Designing a nanobody against a bacterial Fido domain protein

The surface this binder covers is largely helical, bordered by loops from near both ends of the target's chain, and it mixes hydrophobic side chains with polar ones. The target is a bacterial Fido domain-containing protein, and the binder is a nanobody of 112 residues.

Target sequence: MNYLYPDQVLYIHDQVVAVSGGSLGLRDRSILESAVFRPQSSFGGLDLYPDLFTKAAVLCHSLILNHPFVDANKRAAYETLRVFLQINGRDISAKDGDKFDMLLAVSEKKMTVDQIAAWLEAHTKPLR

Starting nanobody: EVQLVESGGGLVQAGGSLRLSCVASGITSLSPLMAWYRQPPGNERDWVATIFLGGAFYADSVKGRFTVSRDNAKNTLYLQMNSLEPEDTATYYCWDIFKQIWGQGTLVTVSS

Here is the predicted structure of the unmutated complex.
């Protein structure tokens, strides 16, 4: 299992802003770190999120809801998710409308981590 | 304007080594987030390795045999391939993930 660091996620955010617009700025670094490290969380020596899609879902969910950036939190969360899945041998394959609907539903607290994981599994193919 | 050009491919016997290079042309330097992919004959492109801000990530099939690196002075991404197997036969591409720019590819053929 390969994980991203907070500075890599910050870089992804800044690239998203450079390409598609919005304001730069990290609102709270500790919130960013909490979101980025959450997929690695354990309790009693047990991995809380043992499945790849659940780890990806937790990462995406935390970035969107914790709002670590001034702007572009949903876009940065999606690109972070895409990079995280790629370095673990998966590629997201979804229509732009389906991506937008999922991200909006997460931001409106209408999707649980398990529901995000199921969406990812249905819209992801192995990198060959 | 920006182009990625791979080189270093060729014919090598199983157990051999090759080093591939990917050079960015133009004024744009290689981004901190670069990847290697490969396309075996008659198959889709497979992810090989990614280099990102001091981190390196590898597909399970190449882990321990391949090493991705960069030389900032030469604006060049490298893939060192050791202990090559016939299954590593493919056209190898470098990829800038954010700019969505592919190189033209370099063919690696591993004979038994």
């Amino acid at each position: 299992m390969n994980y991203l660091y907070p500075d890599q996620v910050l870089y992804i955010h800044d690239q998203v802003v450079a390409v598609s617009g919005g304001s730069l700025g990290l609102r709270d670094r500790s919130i960013l770190e909490s979101a980025v490290f959450r997929p690695q969380s354990s309790f009693g020596g047990l991995d809380l999120y043992p499945d790849l899609f659940t780890k990806a879902a937790v990462l995406c969910h935390s970035l969107i809801l914790n709002h670590p950036f001034v702007d572009a939190n949903k876009r940065a969360a999606y690109e972070t998710l895409r990079v995280f899945l790629q370095i673990n041998g998966r590629d997201i394959s979804a229509k732009d409308g389906d991506k937008f609907d999922m991200l909006l539903a997460v931001s409106e607290k209408k999707m649980t981590v398990d529901q995000i994981a199921a969406w990812l599994e249905a819209h992801t193919k192995p990198l060959r | 304007e920006v182009q990625l050009v791979e080189s270093g491919g060729g014919l090598v016997q199983a157990g051999g080594s090759l080093r591939l290079s990917c050079v960015a042309s133009g004024i744009t330097s290689l981004s901190p987030l670069m990847a290697w992919y490969r396309q075996p004959p008659g198959n889709e492109r497979d992810w090989v390795a990614t280099i990102f801000l001091g981190g390196a990530f590898y597909a399970d099939s190449v882990k321990g045999r391949f090493t991705v690196s960069r030389d900032n002075a030469k604006n060049t991404l490298y893939l060192q391939m050791n202990s090559l197997e016939p299954e590593d036969t493919a056209t190898y591409y470098c990829w800038d993930i954010f700019k969505q720019i592919w190189g033209q590819g370099t063919l690696v053929t591993v004979s038994s």

Numbering runs sequentially along each chain and follows no antibody scheme. At the start, the binder's CDR2 loop lies against the target's N2, L4, Q8, Y11, I12 and I87. CDR1 meets target Y11, CDR3 meets I12 and Q15, and the framework reaches I87, L127 and R128.

Every structure and outcome here is computed, and no affinity has been measured. Each mutant is made from the working design, the best one up to that point, and is compared with it.

1. What happens with S31R in CDR1 together with G55N in CDR2? The mutant scores about level with the start, and neither substitution is kept. The binder's S31 only grazes target Y11, and G55 only grazes Y5 and Q8. R31 now donates a hydrogen bond to target Q15, and N55 forms one with Q8. Exposed polar groups already bond with water, which may be why these new bonds bring no net benefit.

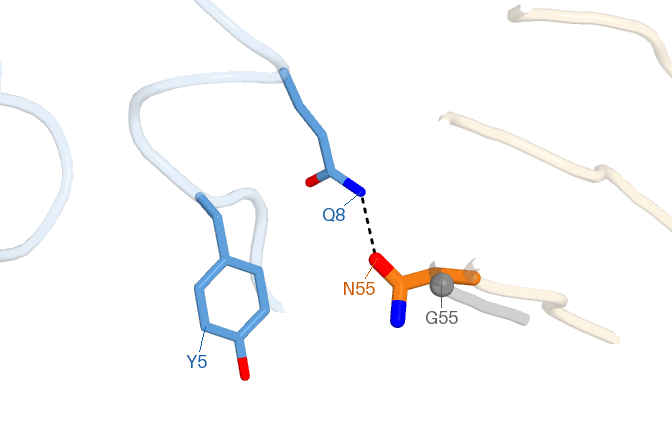
G55N near target Y5 and Q8, with the old residue in gray, the new side chain in orange and the target's residues in blue. These views use one predicted model apiece and draw its polar contacts as dashes; a bond that most other predictions lack is treated as absent in the text.

2. How does F57V, in CDR2, fare? Predicted affinity falls sharply, and F57 stays. The phenylalanine ring rests against the target's N2 and I87, whereas the valine mutant cannot be placed reliably on the target. A short, branched side chain probably cannot cover the surface that the ring does.

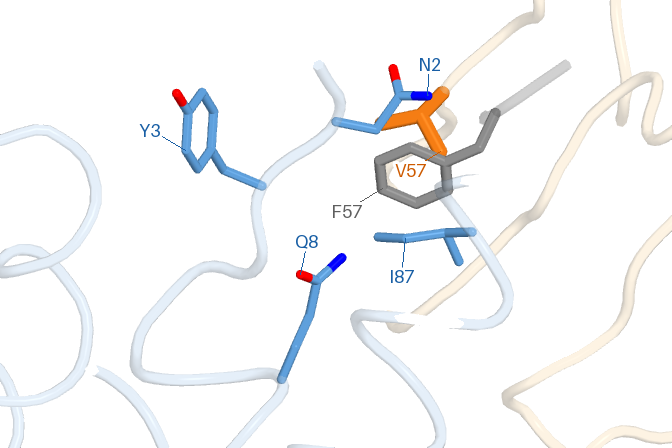
F57V with target N2, Y3, Q8 and I87.

3. What does L53N do in the same loop? It is predicted to impair binding and is set aside. The binder's L53 lies against target Q8 and Y11, and with asparagine the modelled arrangement becomes uncertain. The two side chains are similar in size, so the likely cost is putting a polar amide where a hydrocarbon meets the tyrosine ring.

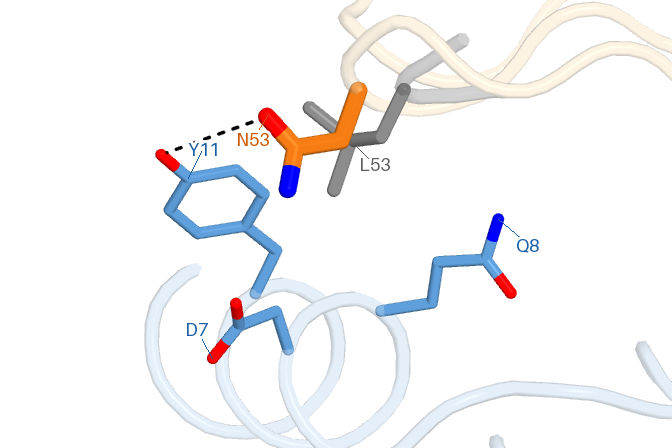
L53N with target D7, Q8 and Y11.

4. And if position 57 takes histidine, F57H? This mutant ranks worse and is dropped, though the fall is smaller than with valine. No dependable model shows what replaces the phenylalanine's contacts with target N2 and I87. Histidine is flat and aromatic but smaller and more polar, so it may be only a partial substitute beside an isoleucine.

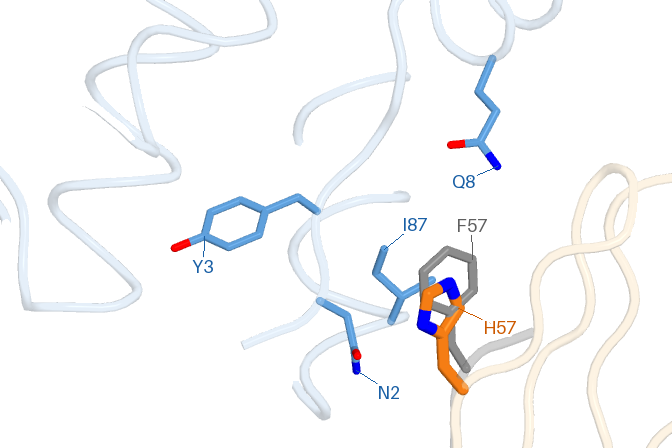
F57H with target N2, Y3, Q8 and I87.

5. What about tyrosine there, F57Y? Predicted affinity rises, and this mutant becomes the working design. Y57 retains the contacts with target N2 and I87 and adds a hydrogen bond to Q8. Tyrosine is phenylalanine with a hydroxyl group, so the gain plausibly comes from reaching a polar partner while keeping the whole ring in place.

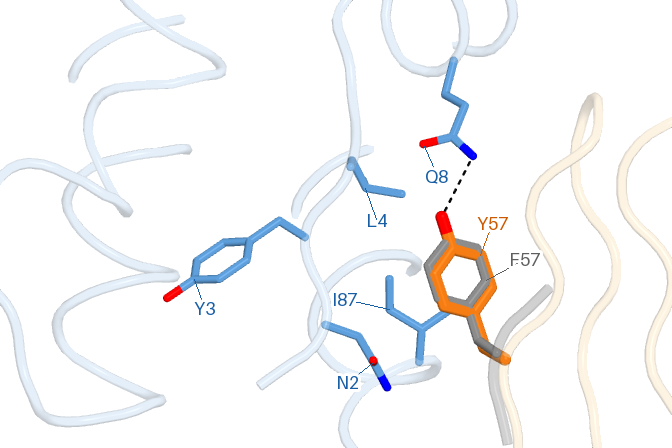
F57Y with target N2, Y3, L4, Q8 and I87.

6. How does the design respond to Q100D in CDR3? The mutant is superior by the score, and D100 is carried forward with Y57. Neither glutamine nor aspartate makes lasting contact with the target from this position. Elsewhere, the binder's W47 comes to rest against target Q86, and T50 forms a hydrogen bond with that same residue. The effect appears indirect, and the contacts do not show how it arises.

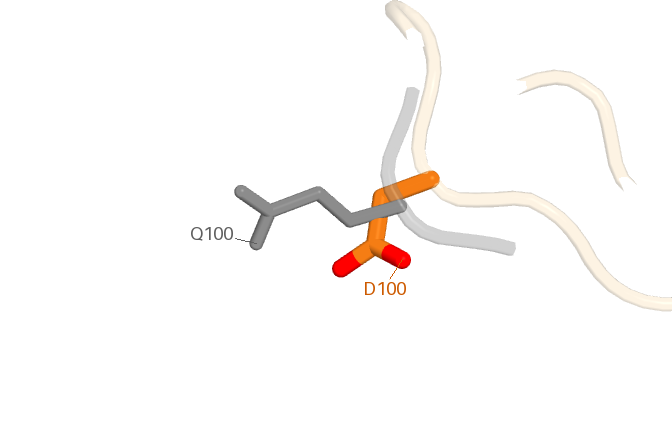
Q100D, with no target residue close enough to be drawn.

7. What comes of P32D in CDR1? It scores below the working design, so proline stays. P32 leans on target Y11, and D32 does too, adding a backbone hydrogen bond to it. However, the binder's W47 loses touch with target Q86, and F98 with E79. Those more distant losses may outweigh the local gain.

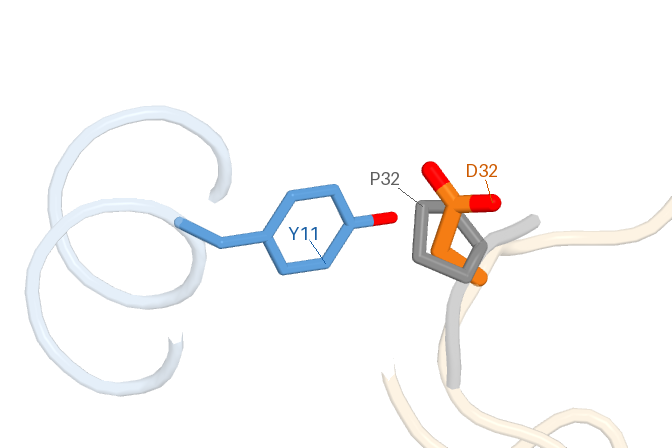
P32D with target Y11.

8. How do S31L in CDR1 and L53F in CDR2 perform together? The pair is predicted to impair binding and is not adopted. L31 brushes target Y11 as lightly as serine does. In the current model L53 rests mainly on target Q8, while F53 covers both Q8 and Y11, and the binder's L33 gains contact with V83. The added packing does not explain the decline, and the blame cannot be assigned to either substitution.

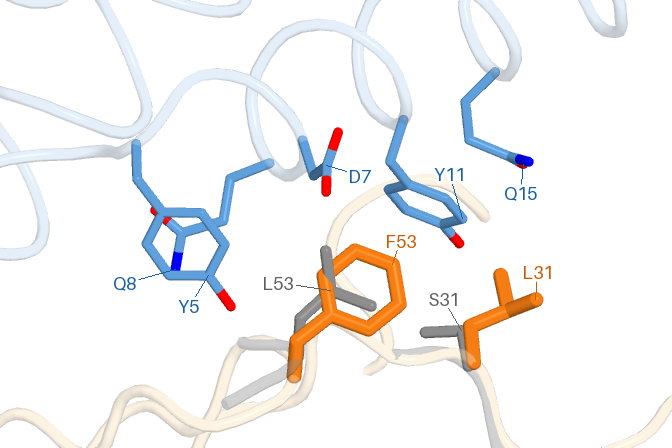
L53F and S31L with target Y5, D7, Q8, Y11 and Q15.

9. What does S31M do on its own? The mutant is inferior by the score, and serine remains. Where S31 just skims target Y11, the longer methionine reaches across to Q15. A hydrophobic chain may gain little against that polar side chain, although the contacts give no clear reason for a loss.

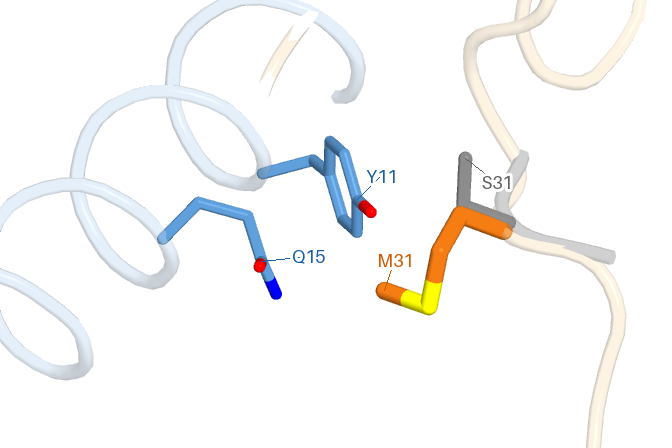
S31M with target Y11 and Q15.

10. And an acidic residue at the same position, S31D? Predicted affinity falls, and this substitution is also discarded. D31 gives up the serine's faint contact with target Y11 and finds no stable partner. The binder's W47 also comes away from target Q86 and G89, which suggests that a change at the edge can shift how the framework sits.

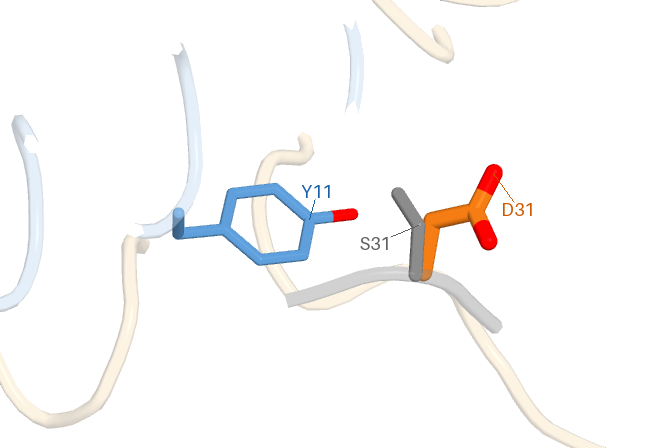
S31D with target Y11.

11. What follows from combining L33M in CDR1 with F52L in CDR2? The mutant ranks far worse, and both are rejected. M33 settles against target V83, which L33 only grazes, along with Y11. F52, however, spans the target's L4, Q8, Y11, I12 and V83, and L52 retains only the packing and backbone hydrogen bond at Q8. Binder W47 loses Q86 as well. Removing the ring from that largely hydrophobic patch is the likeliest cause, though the substitutions are not tested separately.

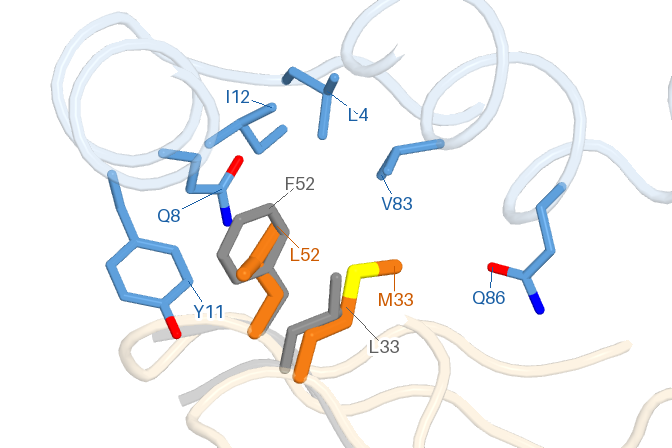
F52L and L33M with target L4, Q8, Y11, I12, V83 and Q86.

12. How does F52M fare when paired with F98L in CDR3? This mutant scores far below the working design, which keeps both phenylalanines. Beforehand, F52 fills the patch around target I12, and F98 lies against Y11, I12, Q15 and E79. Afterwards the complex is too uncertain for contacts to be read. Both replacements are hydrophobic, so shape probably matters too, but either or both could be responsible.

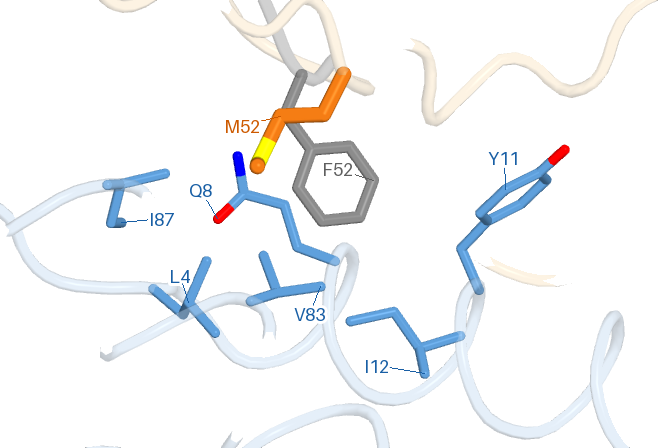
F52M with target L4, Q8, Y11, I12, V83 and I87.

13. What is the effect of P32E in CDR1 with G55E in CDR2? Together they are predicted to improve binding, and both join the working design. E32 keeps the proline's contact with target Y11 and adds a backbone hydrogen bond to it. E55 lays its side chain against target Y5, which glycine hardly reaches. D32 makes the same local contacts as E32 yet ranks worse, so that bond alone is an unconvincing explanation. The longer glutamate, the contact with Y5, or both may matter.

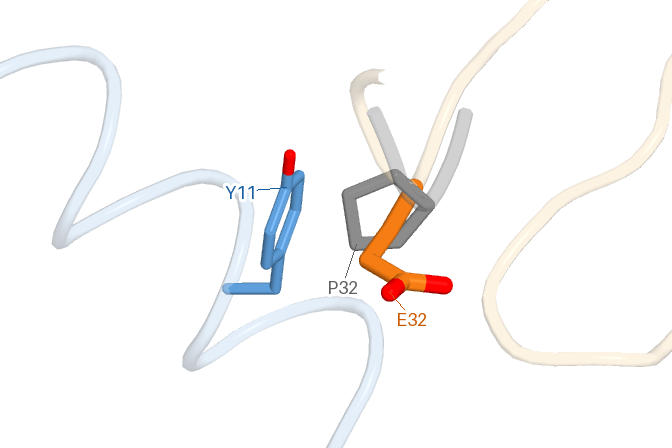
P32E with target Y11.

14. What happens with F98M alone in CDR3? The mutant ranks better, and M98 is retained. In the working design, F98 touches target I12, Q15 and E79, and methionine keeps these while extending to V16. An unbranched, flexible chain may follow this helical surface more closely than a rigid ring. In the framework, the binder's E44 also gains a salt bridge with target K125, which could contribute.

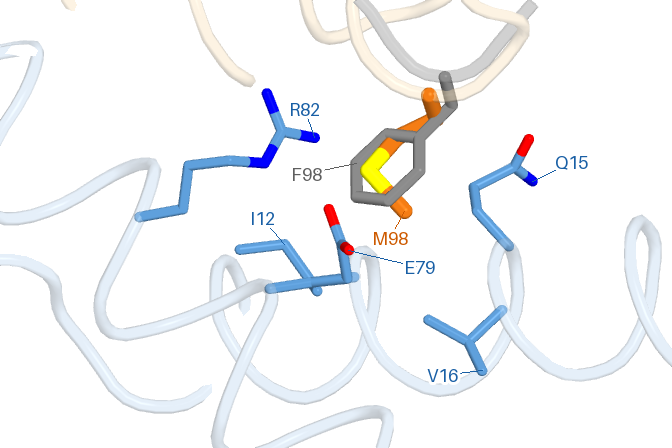
F98M with target I12, Q15, V16, E79 and R82.

15. How do E32I in CDR1 and F52T in CDR2 turn out? Predicted affinity falls steeply, and neither is kept. The working design has E32 against target Y11 and F52 across L4, Q8, Y11, I12 and V83, but the mutant has no trustworthy placement. Threonine is much too small to cover the same area. Every mutant lacking F52 fares very poorly, which points to the ring, although each carries a second substitution.

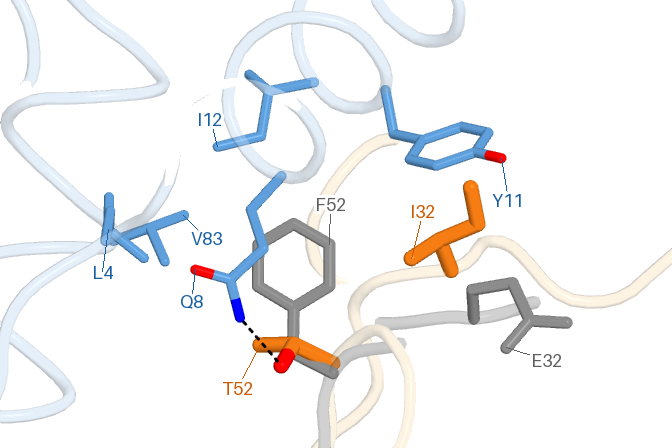
F52T and E32I with target L4, Q8, Y11, I12 and V83.

16. What does A35M, at the end of CDR1, bring? The score is essentially unchanged, so alanine stays. M35 presses against target Q86, which A35 scarcely reaches, and the binder's I97 gains contact with R82. Meanwhile binder T50 loses its hydrogen bond to Q86, and D46 leaves target R128. The gains and losses seem to cancel.

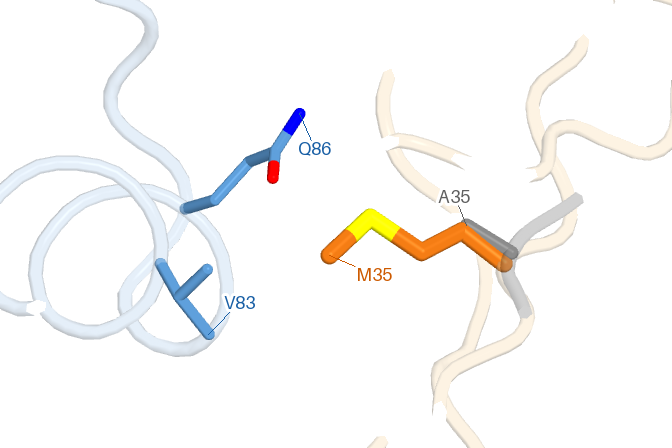
A35M with target V83 and Q86.

17. What if arginine takes position 57, Y57R? The mutant is far inferior by the score, and tyrosine is kept. R57 still touches target N2 and forms a hydrogen bond with Y5, but it abandons I87 and the bond to Q8. The binder's Y37 also loses its hydrogen bonds to target Q86 and D91. New contacts from binder Y37 to L127, E55 to Q8 and W95 to Q86 do not compensate. As with valine and histidine, the results suggest that this site favors a large, mostly nonpolar ring.

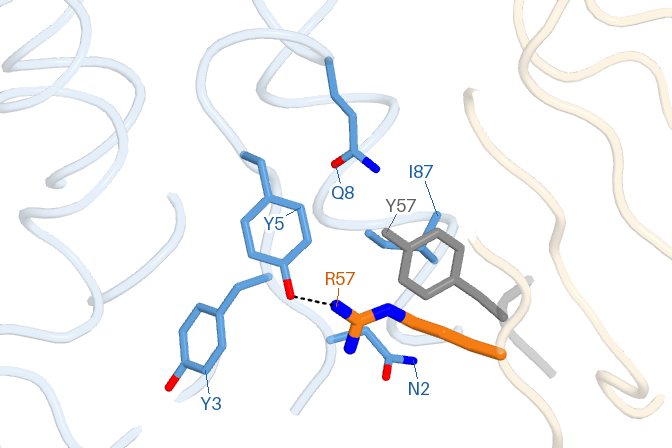
Y57R with target N2, Y3, Y5, Q8 and I87.

18. How does L33F in CDR1 compare? It is predicted to impair binding severely and is turned down. L33 now sits against target V83, and F33 does the same without finding another partner, while the binder's M98 loses target E79. The bulkier ring may crowd its neighbors, but these modest contact changes do not account for so large a drop.

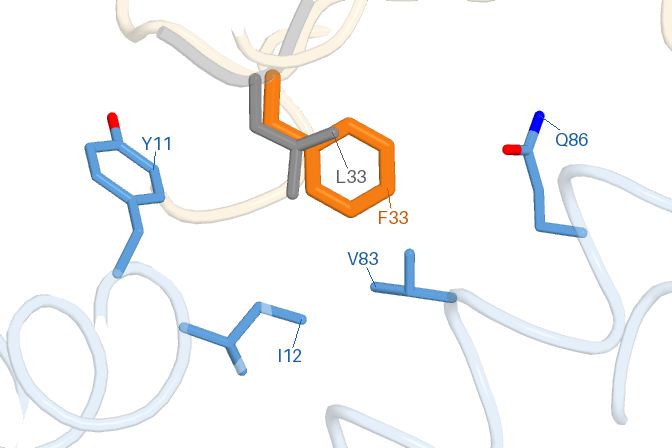
L33F with target Y11, I12, V83 and Q86.

19. What does I97V do in CDR3? The mutant ranks about the same, and isoleucine is left in place. Both side chains make only glancing contact with the target's R82, V83 and Q86. Removing a methyl group probably matters little where the packing is already loose.

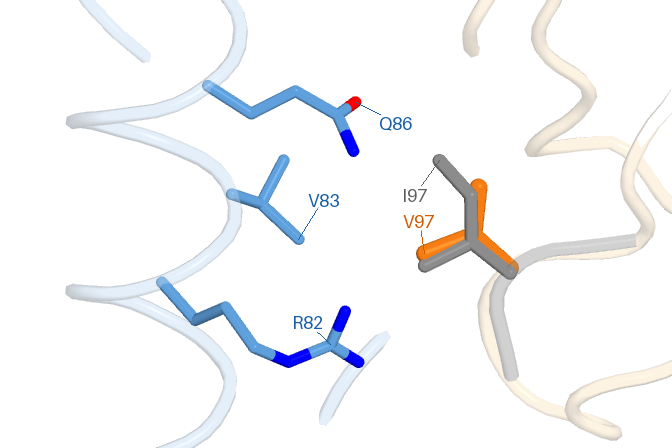
I97V with target R82, V83 and Q86.

The best design overall is the mutant from step 14, carrying P32E, G55E, F57Y, F98M and Q100D. It scores far above the starting nanobody, and its interface is modelled with confidence.

Final nanobody: EVQLVESGGGLVQAGGSLRLSCVASGITSLSELMAWYRQPPGNERDWVATIFLGEAYYADSVKGRFTVSRDNAKNTLYLQMNSLEPEDTATYYCWDIMKDIWGQGTLVTVSS

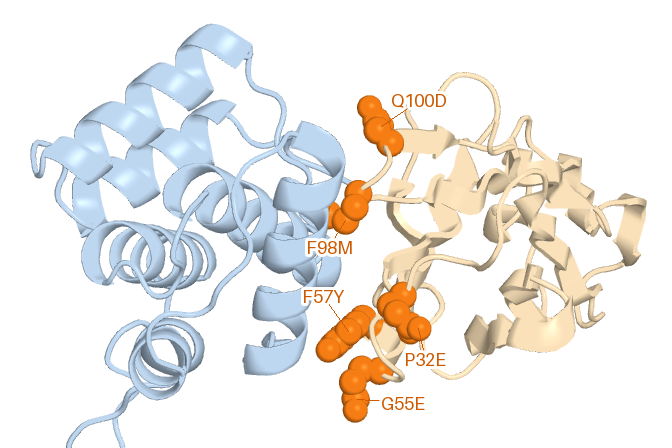
The whole final complex, with the target in pale blue, the binder in pale orange and the side chains that differ from the start as orange spheres.

The predictions favor a binder that covers this target's hydrophobic patches with side chains of the right shape. At the center, they favor phenylalanine at binder position 52, spanning target L4, Q8, Y11, I12 and V83, with leucine at 53 beside Y11 and leucine at 33 against V83. At position 57 they prefer tyrosine, which covers target I87 and bonds to Q8. At 98 they prefer methionine, reaching along target I12, Q15 and V16 and across to E79.

Around that center, the favored design has glutamates at 32 and 55 against target Y11 and Y5, supported only as a pair, and aspartate at 100, which seems to act indirectly. The framework also carries part of the interface. The binder's Y37 and W47, with T50 of CDR2, gather around target Q86, while E44 and D46 meet target K125 and R128.

The predictions argue against replacing F52, against small or charged residues at 57, and against asparagine at 53, phenylalanine at 33 or aspartate at 32. No tested replacement improves on serine at 31, and the changes at 35 and 97 are neutral. An extra hydrogen bond or contact is best judged by what happens to the rest of the interface, since several mutants gain one and still rank worse.